# Nanobody design review: D,D-heptose 1,7-bisphosphate phosphatase

The starting design is a 118-residue nanobody modelled against bacterial D,D-heptose 1,7-bisphosphate phosphatase. Every structure and outcome here is computed, and no affinity has been measured.

Target sequence: MKNKAVFFDRDGTILEMVYNEETEIIDSPSRPNEVRLSPGSIDVLKQLKSLGYLLVLISNQPGIGIKKLTEQNFEKIRRKFNEELEKGGVKLEKEYYCFHHPFAQIEEYRKKCNCRKPGIKFFKDAEEEFNIDLSKSWAIGDGVNDILAGDKAGTKTILIANLLESAYLSIIEDKLKGVKPDFIVKKPKEIISIIRE

Starting nanobody: EVQLVESGGGLVQPGGSLRLSCAASGYNLSKGIRGWYRQAPGKGREFVAAIYSPDRTDYADSVKGRFTISRDNSKNTVYLQMNSLRAEDTAVYYCAAYLGPKFYLEYWGQGTQVTVSS

Structure prediction before any mutation:
């Protein structure tokens, strides 16, 4: 019997993003003391697990390659993230991280790959490792690449639009090139009502 | 709509120079990663140069010392100054930009042809 999964992006989905004063954008945490779970995320994750879903994280993390984050600080952030989940009684089945970017300064990470979303390598790896039926599974994230990856992998998709302004939504729609999220939500609670039905 | 438009390509003799421009419309590129890739006939795209906020730059080994990437934020434009051109620099040159959180919003220009020939 095949399992069903929910594939989550991390930053902007179950972790709060932070304002970076130097770059003047909202971006991923760069230090462990910036790690804060998004409100309601623990309750959502627990309910999804009780509905029989495996919880799998797939995250694009270009910060090491573009030298905005050291490997050491990435690991401290990862550990803090998992500590916060554990305090809430949540354990993820697997975490997949892609460190590649076409403009990474570190040559090892400068490449086009199959794992950086919208590439679906990690969806396929999880499918094989955990015997997952992708057609009964969900991809959830706050960005274009999450929706494109989930659609290509054959999952249903949910876009979290909690930080999106109307002008930015137009940009997202253009980048999706006719691919539509199956659902769009503003609050994590809405995820449960969608998936339960 | 964000658009990147390259210009400045053309035919040049070995040893000559060209300056490529990449002008952006519809969005301010000053806070993103901007750069150039090139593609010779029958080959994959290869990295040429990038400029990162605030002012770090990076170059492929094959162009170091000959090419210089720069920007003019008042014109929302990135430049590639190409000196001491060689036949192997012949390619279509593409401007690219990555914007937003985790640099996930990807944009590419249509390309401009550079031909280095006697």
């Amino acid at each position: 019997m095949k399992n069903k999964a929910v594939f989550f992006d991390r930053d902007g989905t179950i972790l709060e993003m932070v304002y970076n004063e130097e770059t003047e954008i909202i971006d991923s945490p760069s230090r462990p003391n910036e790690v804060r779970l998004s409100p309601g995320s623990i309750d959502v994750l627990k309910q999804l697990k009780s509905l029989g879903y495996l919880l799998v994280l797939i995250s694009n993390q270009p910060g090491i390659g573009i030298k905005k984050l050291t490997e050491q600080n990435f690991e401290k952030i990862r550990r803090k993230f998992n500590e916060e989940l554990e305090k809430g009684g949540v354990k993820l089945e697997k975490e997949y991280y892609c460190f590649h970017h076409p403009f990474a300064q570190i040559e090892e990470y400068r490449k086009k790959c199959n794992c950086r979303k919208p590439g679906i390598k990690f969806f396929k790896d999880a499918e094989e490792e955990f015997n997952i039926d992708l057609s009964k599974s969900w991809a959830i994230g706050d960005g274009v690449n999450d929706i494109l990856a989930g659609d290509k992998a054959g999952t249903k998709t949910i876009l979290i639009a909690n930080l999106l302004e109307s002008a930015y939504l137009s940009i997202i729609e253009d980048k999706l090139k006719g691919v539509k999220p199956d659902f769009i939500v503003k609050k994590p609670k809405e995820i449960i009502s969608i998936i339960r039905e | 709509e964000v658009q990147l438009v390259e210009s400045g390509g053309g035919l040049v003799q070995p040893g000559g120079s060209l300056r490529l421009s990449c002008a952006a419309s519809g969005y301010n590129l000053s806070k993103g990663i901007r750069g150039w890739y090139r593609q010779a006939p029958g080959k994959g795209r290869e990295f040429v140069a990038a400029i990162y906020s605030p002012d770090r730059t990076d170059y492929a080994d094959s162009v170091k010392g000959r090419f210089t990437i720069s920007r003019d934020n008042s014109k929302n434009t990135v430049y590639l100054q190409m000196n001491s051109l060689r036949a192997e620099d012949t390619a279509v040159y593409y401007c690219a930009a990555y914007l937003g959180p985790k640099f996930y919003l990807e944009y590419w220009g249509q390309g401009t042809q550079v031909t280095v020939s006697s």

Numbering runs sequentially along each chain, not by an antibody scheme. The nanobody's Ile33, Tyr37, Phe47, Ala50, Ala96 and Tyr98 gather around target Phe103. Its CDR3 stretches from target Asp9 and Asp11 across to Ile171 and Lys175, while CDR1 forms a salt bridge with target Glu24 and CDR2 with target Arg110. All substitutions are in the nanobody, each made on the running best, initially this design.

## 1. Thr57Gln

Thr57, in CDR2, only grazes target Gln105. The predicted binding call for Thr57Gln is no change. Glutamine makes the same marginal contact, so its extra reach apparently finds no partner. The starting design remains the running best.

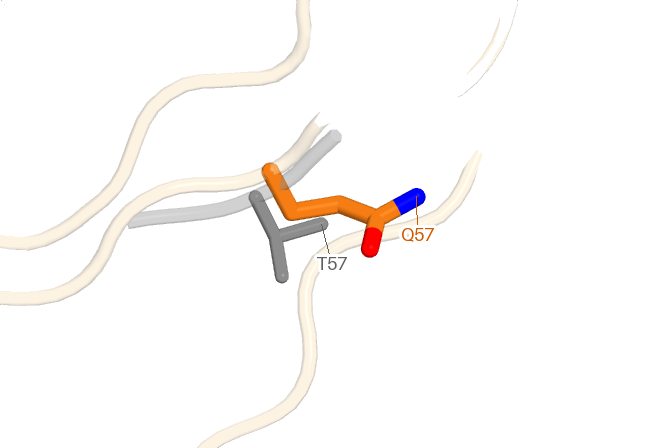
Thr57Gln, with the old side chain gray and the new one orange; target residues, blue in close-ups, are too distant to be drawn here. The close-ups each come from a single predicted structure, whose polar contacts are dashed; the description keeps to bonds found in a majority of the models.

## 2. Tyr98Val

Tyr98, in CDR3, lies against target His101, Pro102 and Phe103. If Tyr98Val is tested, it is predicted to come out behind the running best. Valine reaches two of these but loses target Pro102, and new contacts elsewhere, including with target Arg110, do not compensate. A broad ring probably covers this surface better, and Tyr98 stays.

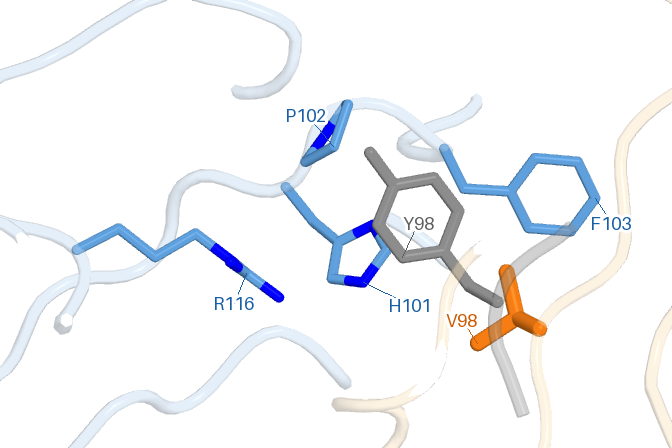
Tyr98Val with target His101, Pro102, Phe103 and Arg116.

## 3. Lys102Asn

Lys102, in CDR3, forms a salt bridge with target Asp9 and hydrogen bonds involving target Asp11 and Asp27. Given Lys102Asn, the variant is expected to surpass the running best in binding. Asparagine gives up the salt bridge but keeps the backbone bond to target Asp27, hydrogen-bonds to Ser28 and Lys68, and rests against Pro62. A compact amide, able to both donate and accept hydrogen bonds, seems to suit this polar site. Asn102 is carried forward.

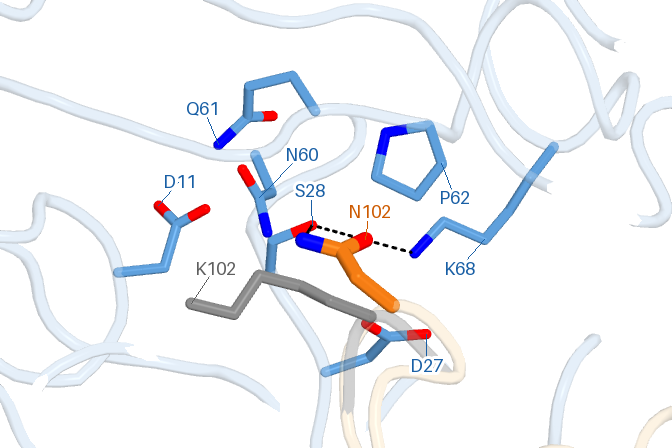
Lys102Asn with target Asp11, Asp27, Ser28, Pro62 and Lys68.

## 4. Arg56Ile

Arg56, in CDR2, hydrogen-bonds to target Gln105 and the backbone of target Ile66. Against the target, Arg56Ile makes for an essentially unchanged binder in the prediction. Isoleucine loses both bonds and just brushes target Gln105, which suggests that they contribute little. Arg56 is retained.

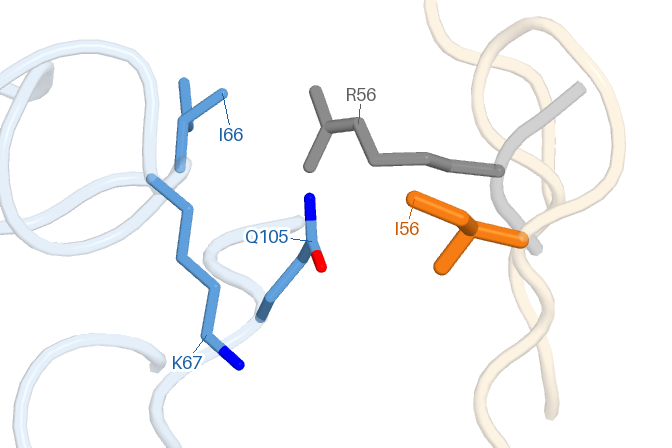
Arg56Ile with target Ile66, Lys67 and Gln105.

## 5. Pro101Glu

Pro101, in CDR3, rests on target Met17. With Pro101Glu in place, predicted binding is much weaker than for the running best. Glutamate gains a salt bridge with target Arg116 and contacts with Asn60 and Pro62, but the Met17 contact goes, as does packing by the nanobody's Lys31 and Tyr104. Proline may hold the loop in a useful shape, or burying a charge may cost more than the bridge returns. Pro101 stays.

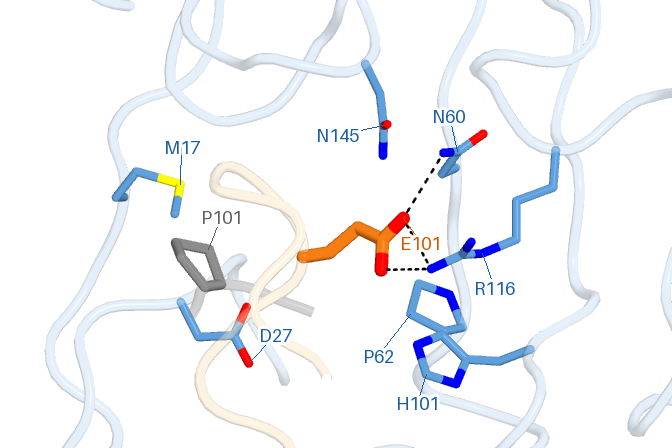
Pro101Glu with target Met17, Asn60, Pro62 and Arg116.

## 6. Leu105Gln

Leu105, in CDR3, makes a hydrophobic contact with target Ile171. Should Leu105Gln be adopted, the target is expected to be held far more weakly. The nanobody shifts, glutamine ends up against target His101, and the salt bridge from nanobody Lys31 to target Glu24 breaks. Leucine plausibly helps secure the pose through nonpolar packing that an amide replaces poorly, and it is kept.

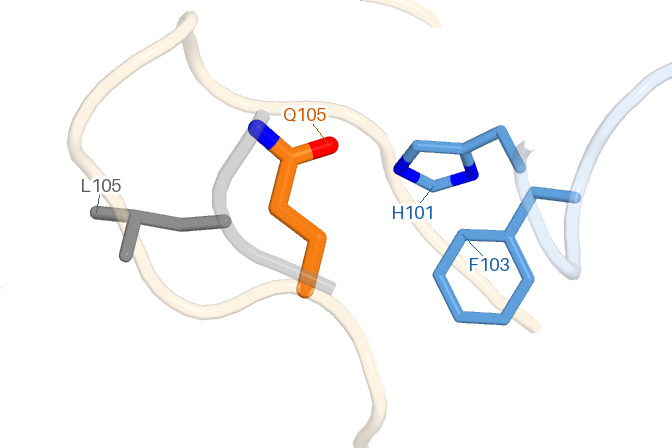
Leu105Gln with target His101 and Phe103, the old binder laid onto the new pose.

## 7. Tyr104Lys

Tyr104, in CDR3, leans on target Gly143 and Val144. The computed binding call for Tyr104Lys is no change. Lysine forms salt bridges with target Asp9 and Asp142 and a backbone hydrogen bond to Asn145, while the nanobody's Leu105 leaves target Ile171. New polar contacts may simply balance lost packing. The running best stands.

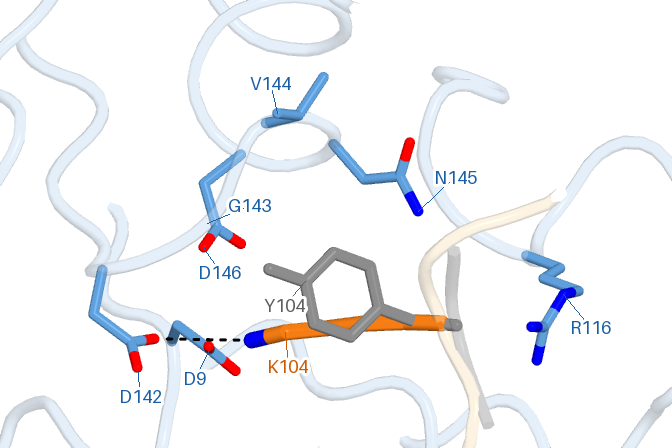
Tyr104Lys with target Asp9, Asp142, Gly143, Val144 and Asn145.

## 8. Thr57Ile and Tyr104Phe

Thr57 skims target Gln105, and Tyr104 sits against target Gly143 and Val144. If this pair is tested, it should, by prediction, finish behind the running best. Ile57 remains peripheral, while Phe104 loses the packing and makes only a backbone hydrogen bond to target Asn145. The contacts point toward position 104, but neither substitution is tried alone. Both are dropped.

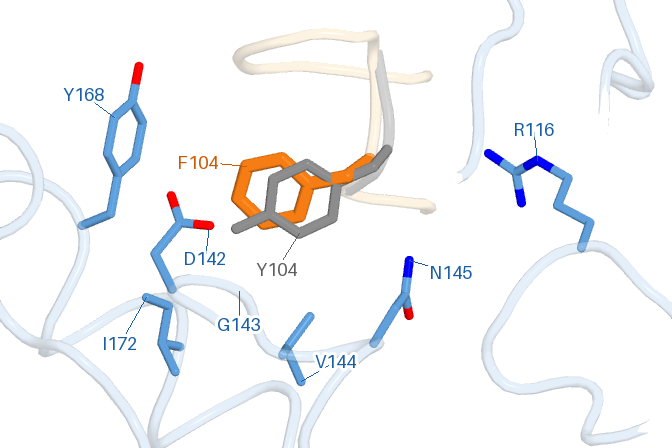
Tyr104Phe with target Gly143, Val144, Asn145 and Tyr168.

## 9. Asp58Tyr and Phe103Tyr

In CDR2, Asp58 touches target Gln105 and forms a salt bridge with Arg110. In CDR3, the nanobody's Phe103 contacts target Thr23, Ile25 and Ile66, and its backbone bonds to His101. Given both substitutions, the variant is expected to bind better than the running best.

Tyr58 keeps the target Gln105 contact without the salt bridge. Tyr103 packs against target Ile25, Ile66 and His101, with backbone bonds to His101 and Arg116. The nanobody's Tyr52 and Arg56 each lose a hydrogen bond. Better aromatic packing may outweigh these losses, though the credit cannot be divided. Both tyrosines are carried forward.

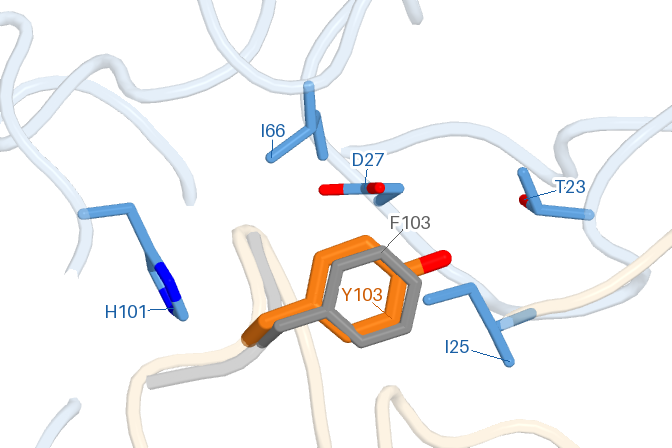
Phe103Tyr with target Thr23, Ile25, Ile66 and His101.

## 10. Asn102Thr

Asn102 now hydrogen-bonds with target Asp11, Asp27, Ser28, Asn60 and Lys68, and touches Pro62. Against the target, Asn102Thr makes for a far worse predicted binder. The pose moves, leaving threonine with only glancing contacts, and the nanobody's Tyr103 loses its bond to target His101. A shorter, branched side chain probably cannot reproduce the amide's network, so polarity alone seems insufficient. Asn102 stays.

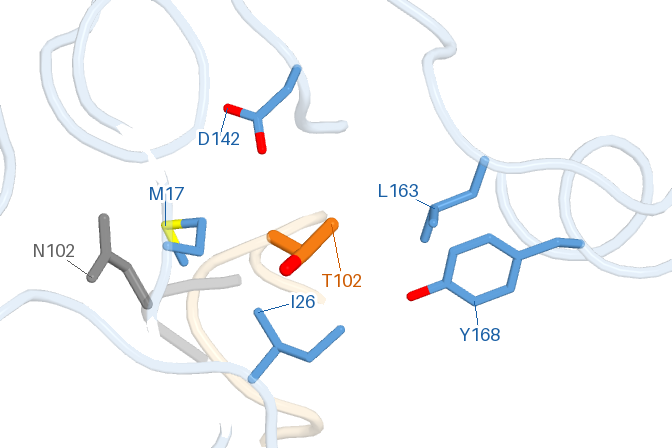
Asn102Thr with target Met17, Ile26, Asp142 and Leu163, the old binder laid onto the new pose.

## 11. Tyr104Asp

In the running best, Tyr104 contacts target Gly143 and Asn145, bonding to the latter through its backbone. With Tyr104Asp in place, modelled binding is stronger. Aspartate keeps that bond and adds one to target Asn60. The nanobody's Leu105 gains target Val144, although its Asn102 loses target Lys68. A short hydrogen-bond acceptor may fit this polar spot better than a ring or a long lysine, while letting the neighboring leucine settle. Asp104 is carried forward.

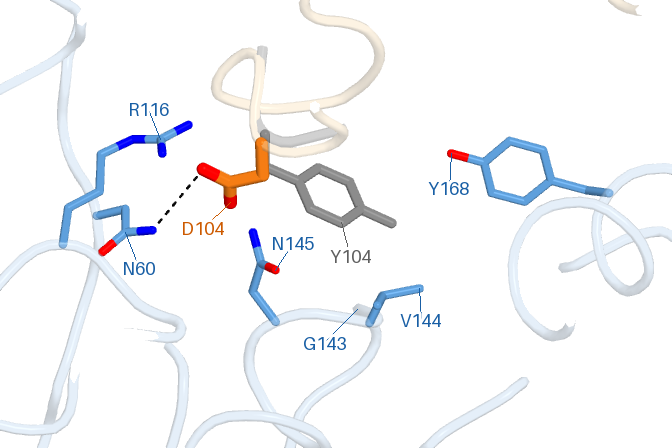
Tyr104Asp with target Asn60, Arg116, Val144 and Asn145.

## 12. Tyr103Gly

Tyr103 sets its ring against target Ile25, Ile66 and His101. Should Tyr103Gly be adopted, the model has the target held more weakly. Glycine makes backbone bonds to target His101 and Arg116, but the ring's packing disappears, along with the bond from nanobody Asp104 to target Asn60. The ring likely supplies both hydrophobic contact and support for the loop. Tyr103 is retained.

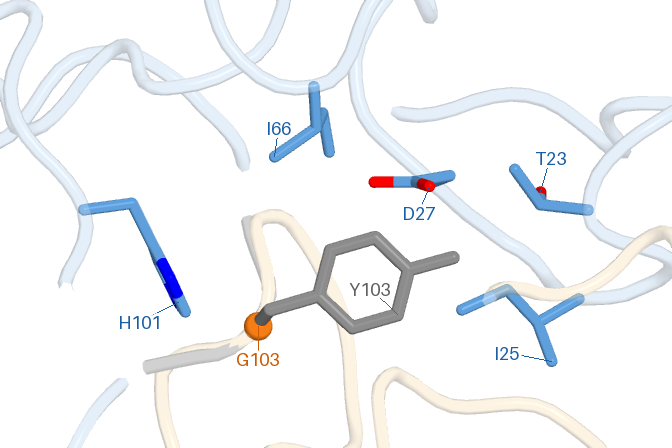
Tyr103Gly with target Ile25, Ile66 and His101.

## 13. Gly35Ala

Gly35, in CDR1, makes only faint contact with target Phe103. The predicted binding call for Gly35Ala is a large loss. Alanine has no consistent target contact, and the nanobody's Lys31, Arg56 and Tyr58 each lose an interaction. Contacts alone do not explain so large an effect; even a methyl group may crowd the pocket around target Phe103. Gly35 stays.

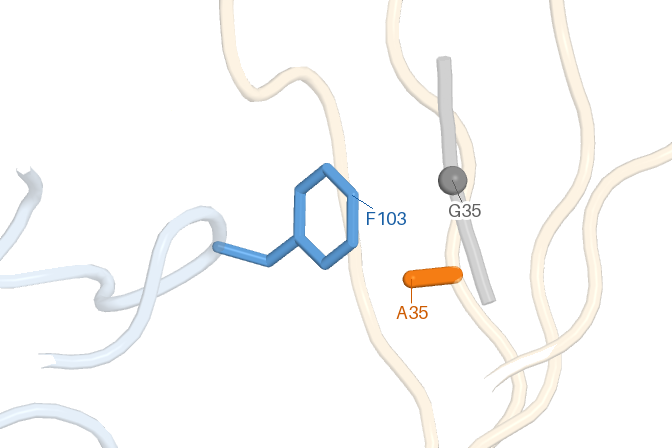
Gly35Ala with target Phe103.

## 14. Tyr98Glu and Leu105Thr

Tyr98 covers target His101, Pro102 and Phe103, while Leu105 now sits against target Val144 and Tyr168. If these substitutions are tested together, they are expected to trail the running best. Glu98 gains a salt bridge with target Arg116 but, like valine, misses Pro102. Thr105 trades its hydrophobic partners for target Lys175. Either loss of packing could be responsible, and neither substitution is kept.

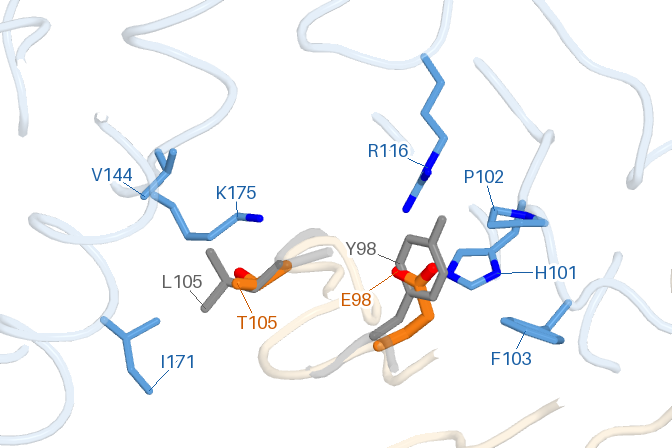
Tyr98Glu and Leu105Thr with target His101, Pro102, Phe103, Arg116, Val144 and Lys175.

## 15. Gly35His and Tyr58Arg

Gly35 borders target Phe103. Tyr58 now hydrogen-bonds to that residue's backbone and lies along target Phe103, Ala104 and Gln105. Given this pair, the variant is expected to fall far short of the running best in binding. His35 finds no lasting partner, Arg58 only grazes target Lys67 and Gln105, and the nanobody's Ile33 and Tyr37 lose contacts with the same target loop. Crowding at position 35 would fit the alanine result, but losing Tyr58 may also matter. Both substitutions are dropped.

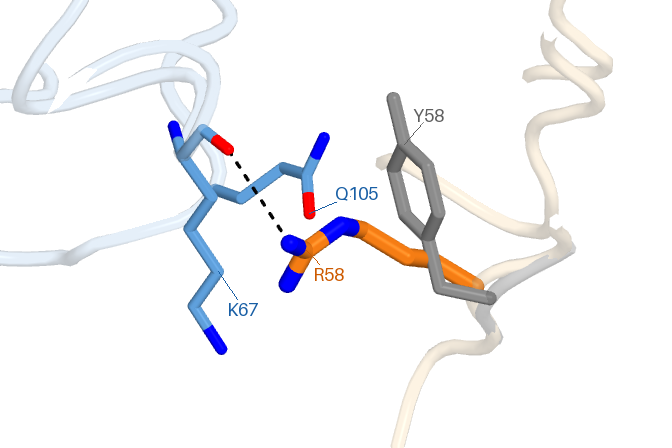
Tyr58Arg with target Lys67 and Gln105, the old binder laid onto the new pose.

## 16. Tyr27Arg and Asn102Tyr

Tyr27, in CDR1, touches target Ile171, and Asn102 bonds with target Asp11, Asp27, Ser28 and Asn60. Against the target, the two substitutions make for a worse binder in the model. Arg27 scarcely reaches target Ile171. Tyr102 still engages target Asp11 and gains a backbone bond to Arg116, but loses the rest of the network. The ring may be too bulky here, though the effects are not separated. The running best stands.

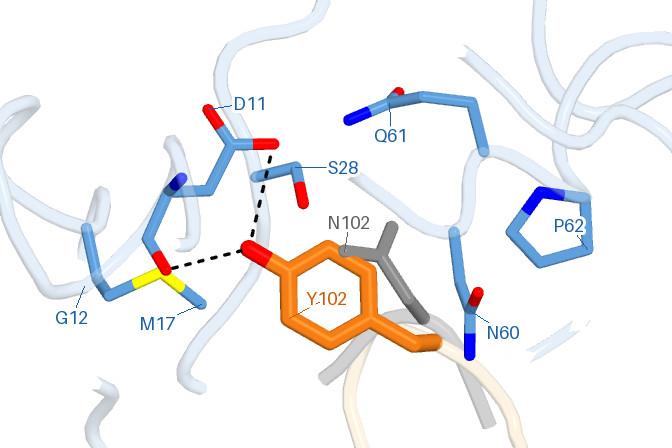
Asn102Tyr with target Asp11, Ser28, Asn60 and Pro62.

## 17. Tyr98Pro and Tyr103Gly

Tyr98 and Tyr103 both meet target His101, the first also covering target Pro102 and Phe103, the second Ile25 and Ile66. With both replaced, predicted binding is far weaker than for the running best. The pose shifts, Pro98 has no stable contact, and Gly103 only brushes target Asp27 and His101. Tyr103Gly alone costs less, so proline appears to add damage, perhaps by removing another ring and distorting the start of CDR3. Neither is kept.

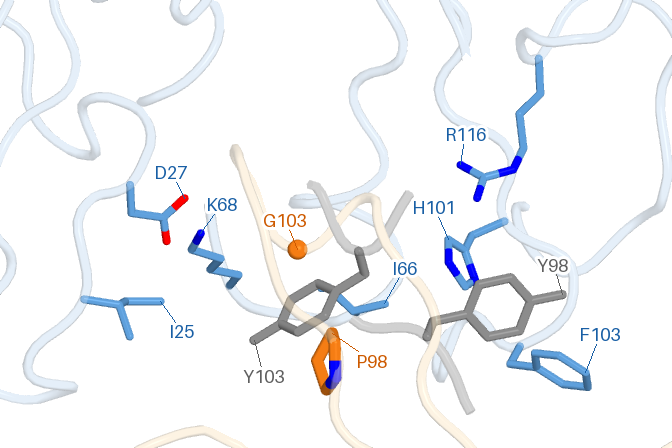
Tyr98Pro and Tyr103Gly with target Ile25, Asp27, Ile66, His101 and Phe103.

## The final design

The overall best is variant 11, carrying Asp58Tyr, Lys102Asn, Phe103Tyr and Tyr104Asp. It is predicted to bind far better than the starting design, with a confidently modelled interface.

Final nanobody: EVQLVESGGGLVQPGGSLRLSCAASGYNLSKGIRGWYRQAPGKGREFVAAIYSPDRTYYADSVKGRFTISRDNSKNTVYLQMNSLRAEDTAVYYCAAYLGPNYDLEYWGQGTQVTVSS

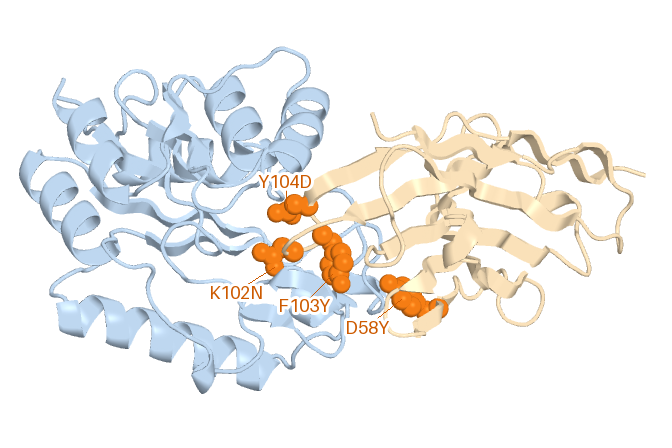
The final complex, with the target pale blue, the nanobody pale orange and side chains that differ from the start as orange spheres.

## What this target wants

The predictions favor a close-fitting pocket around target Phe103 and its loop, with glycine at nanobody position 35 and tyrosine at 98. Tyrosine at 58 lines the same loop, although it is favored only as part of a pair.

In CDR3, they favor proline at 101 beside target Met17, asparagine at 102 among target Asp11, Asp27, Ser28 and Asn60, and an aromatic ring at 103 against target Ile25, Ile66 and His101. Aspartate is preferred at 104, near target Asn60 and Asn145, and leucine at 105, against target Val144 and Tyr168. Nanobody positions 56 and 57 tolerate the single substitutions tried.

The predictions argue against adding bulk at 35, removing the rings at 98 or 103, disturbing the amide at 102, or making 105 polar. A new salt bridge is not reason enough for a substitution: none of the variants that introduce one at 98, 101 or 104 improves predicted binding.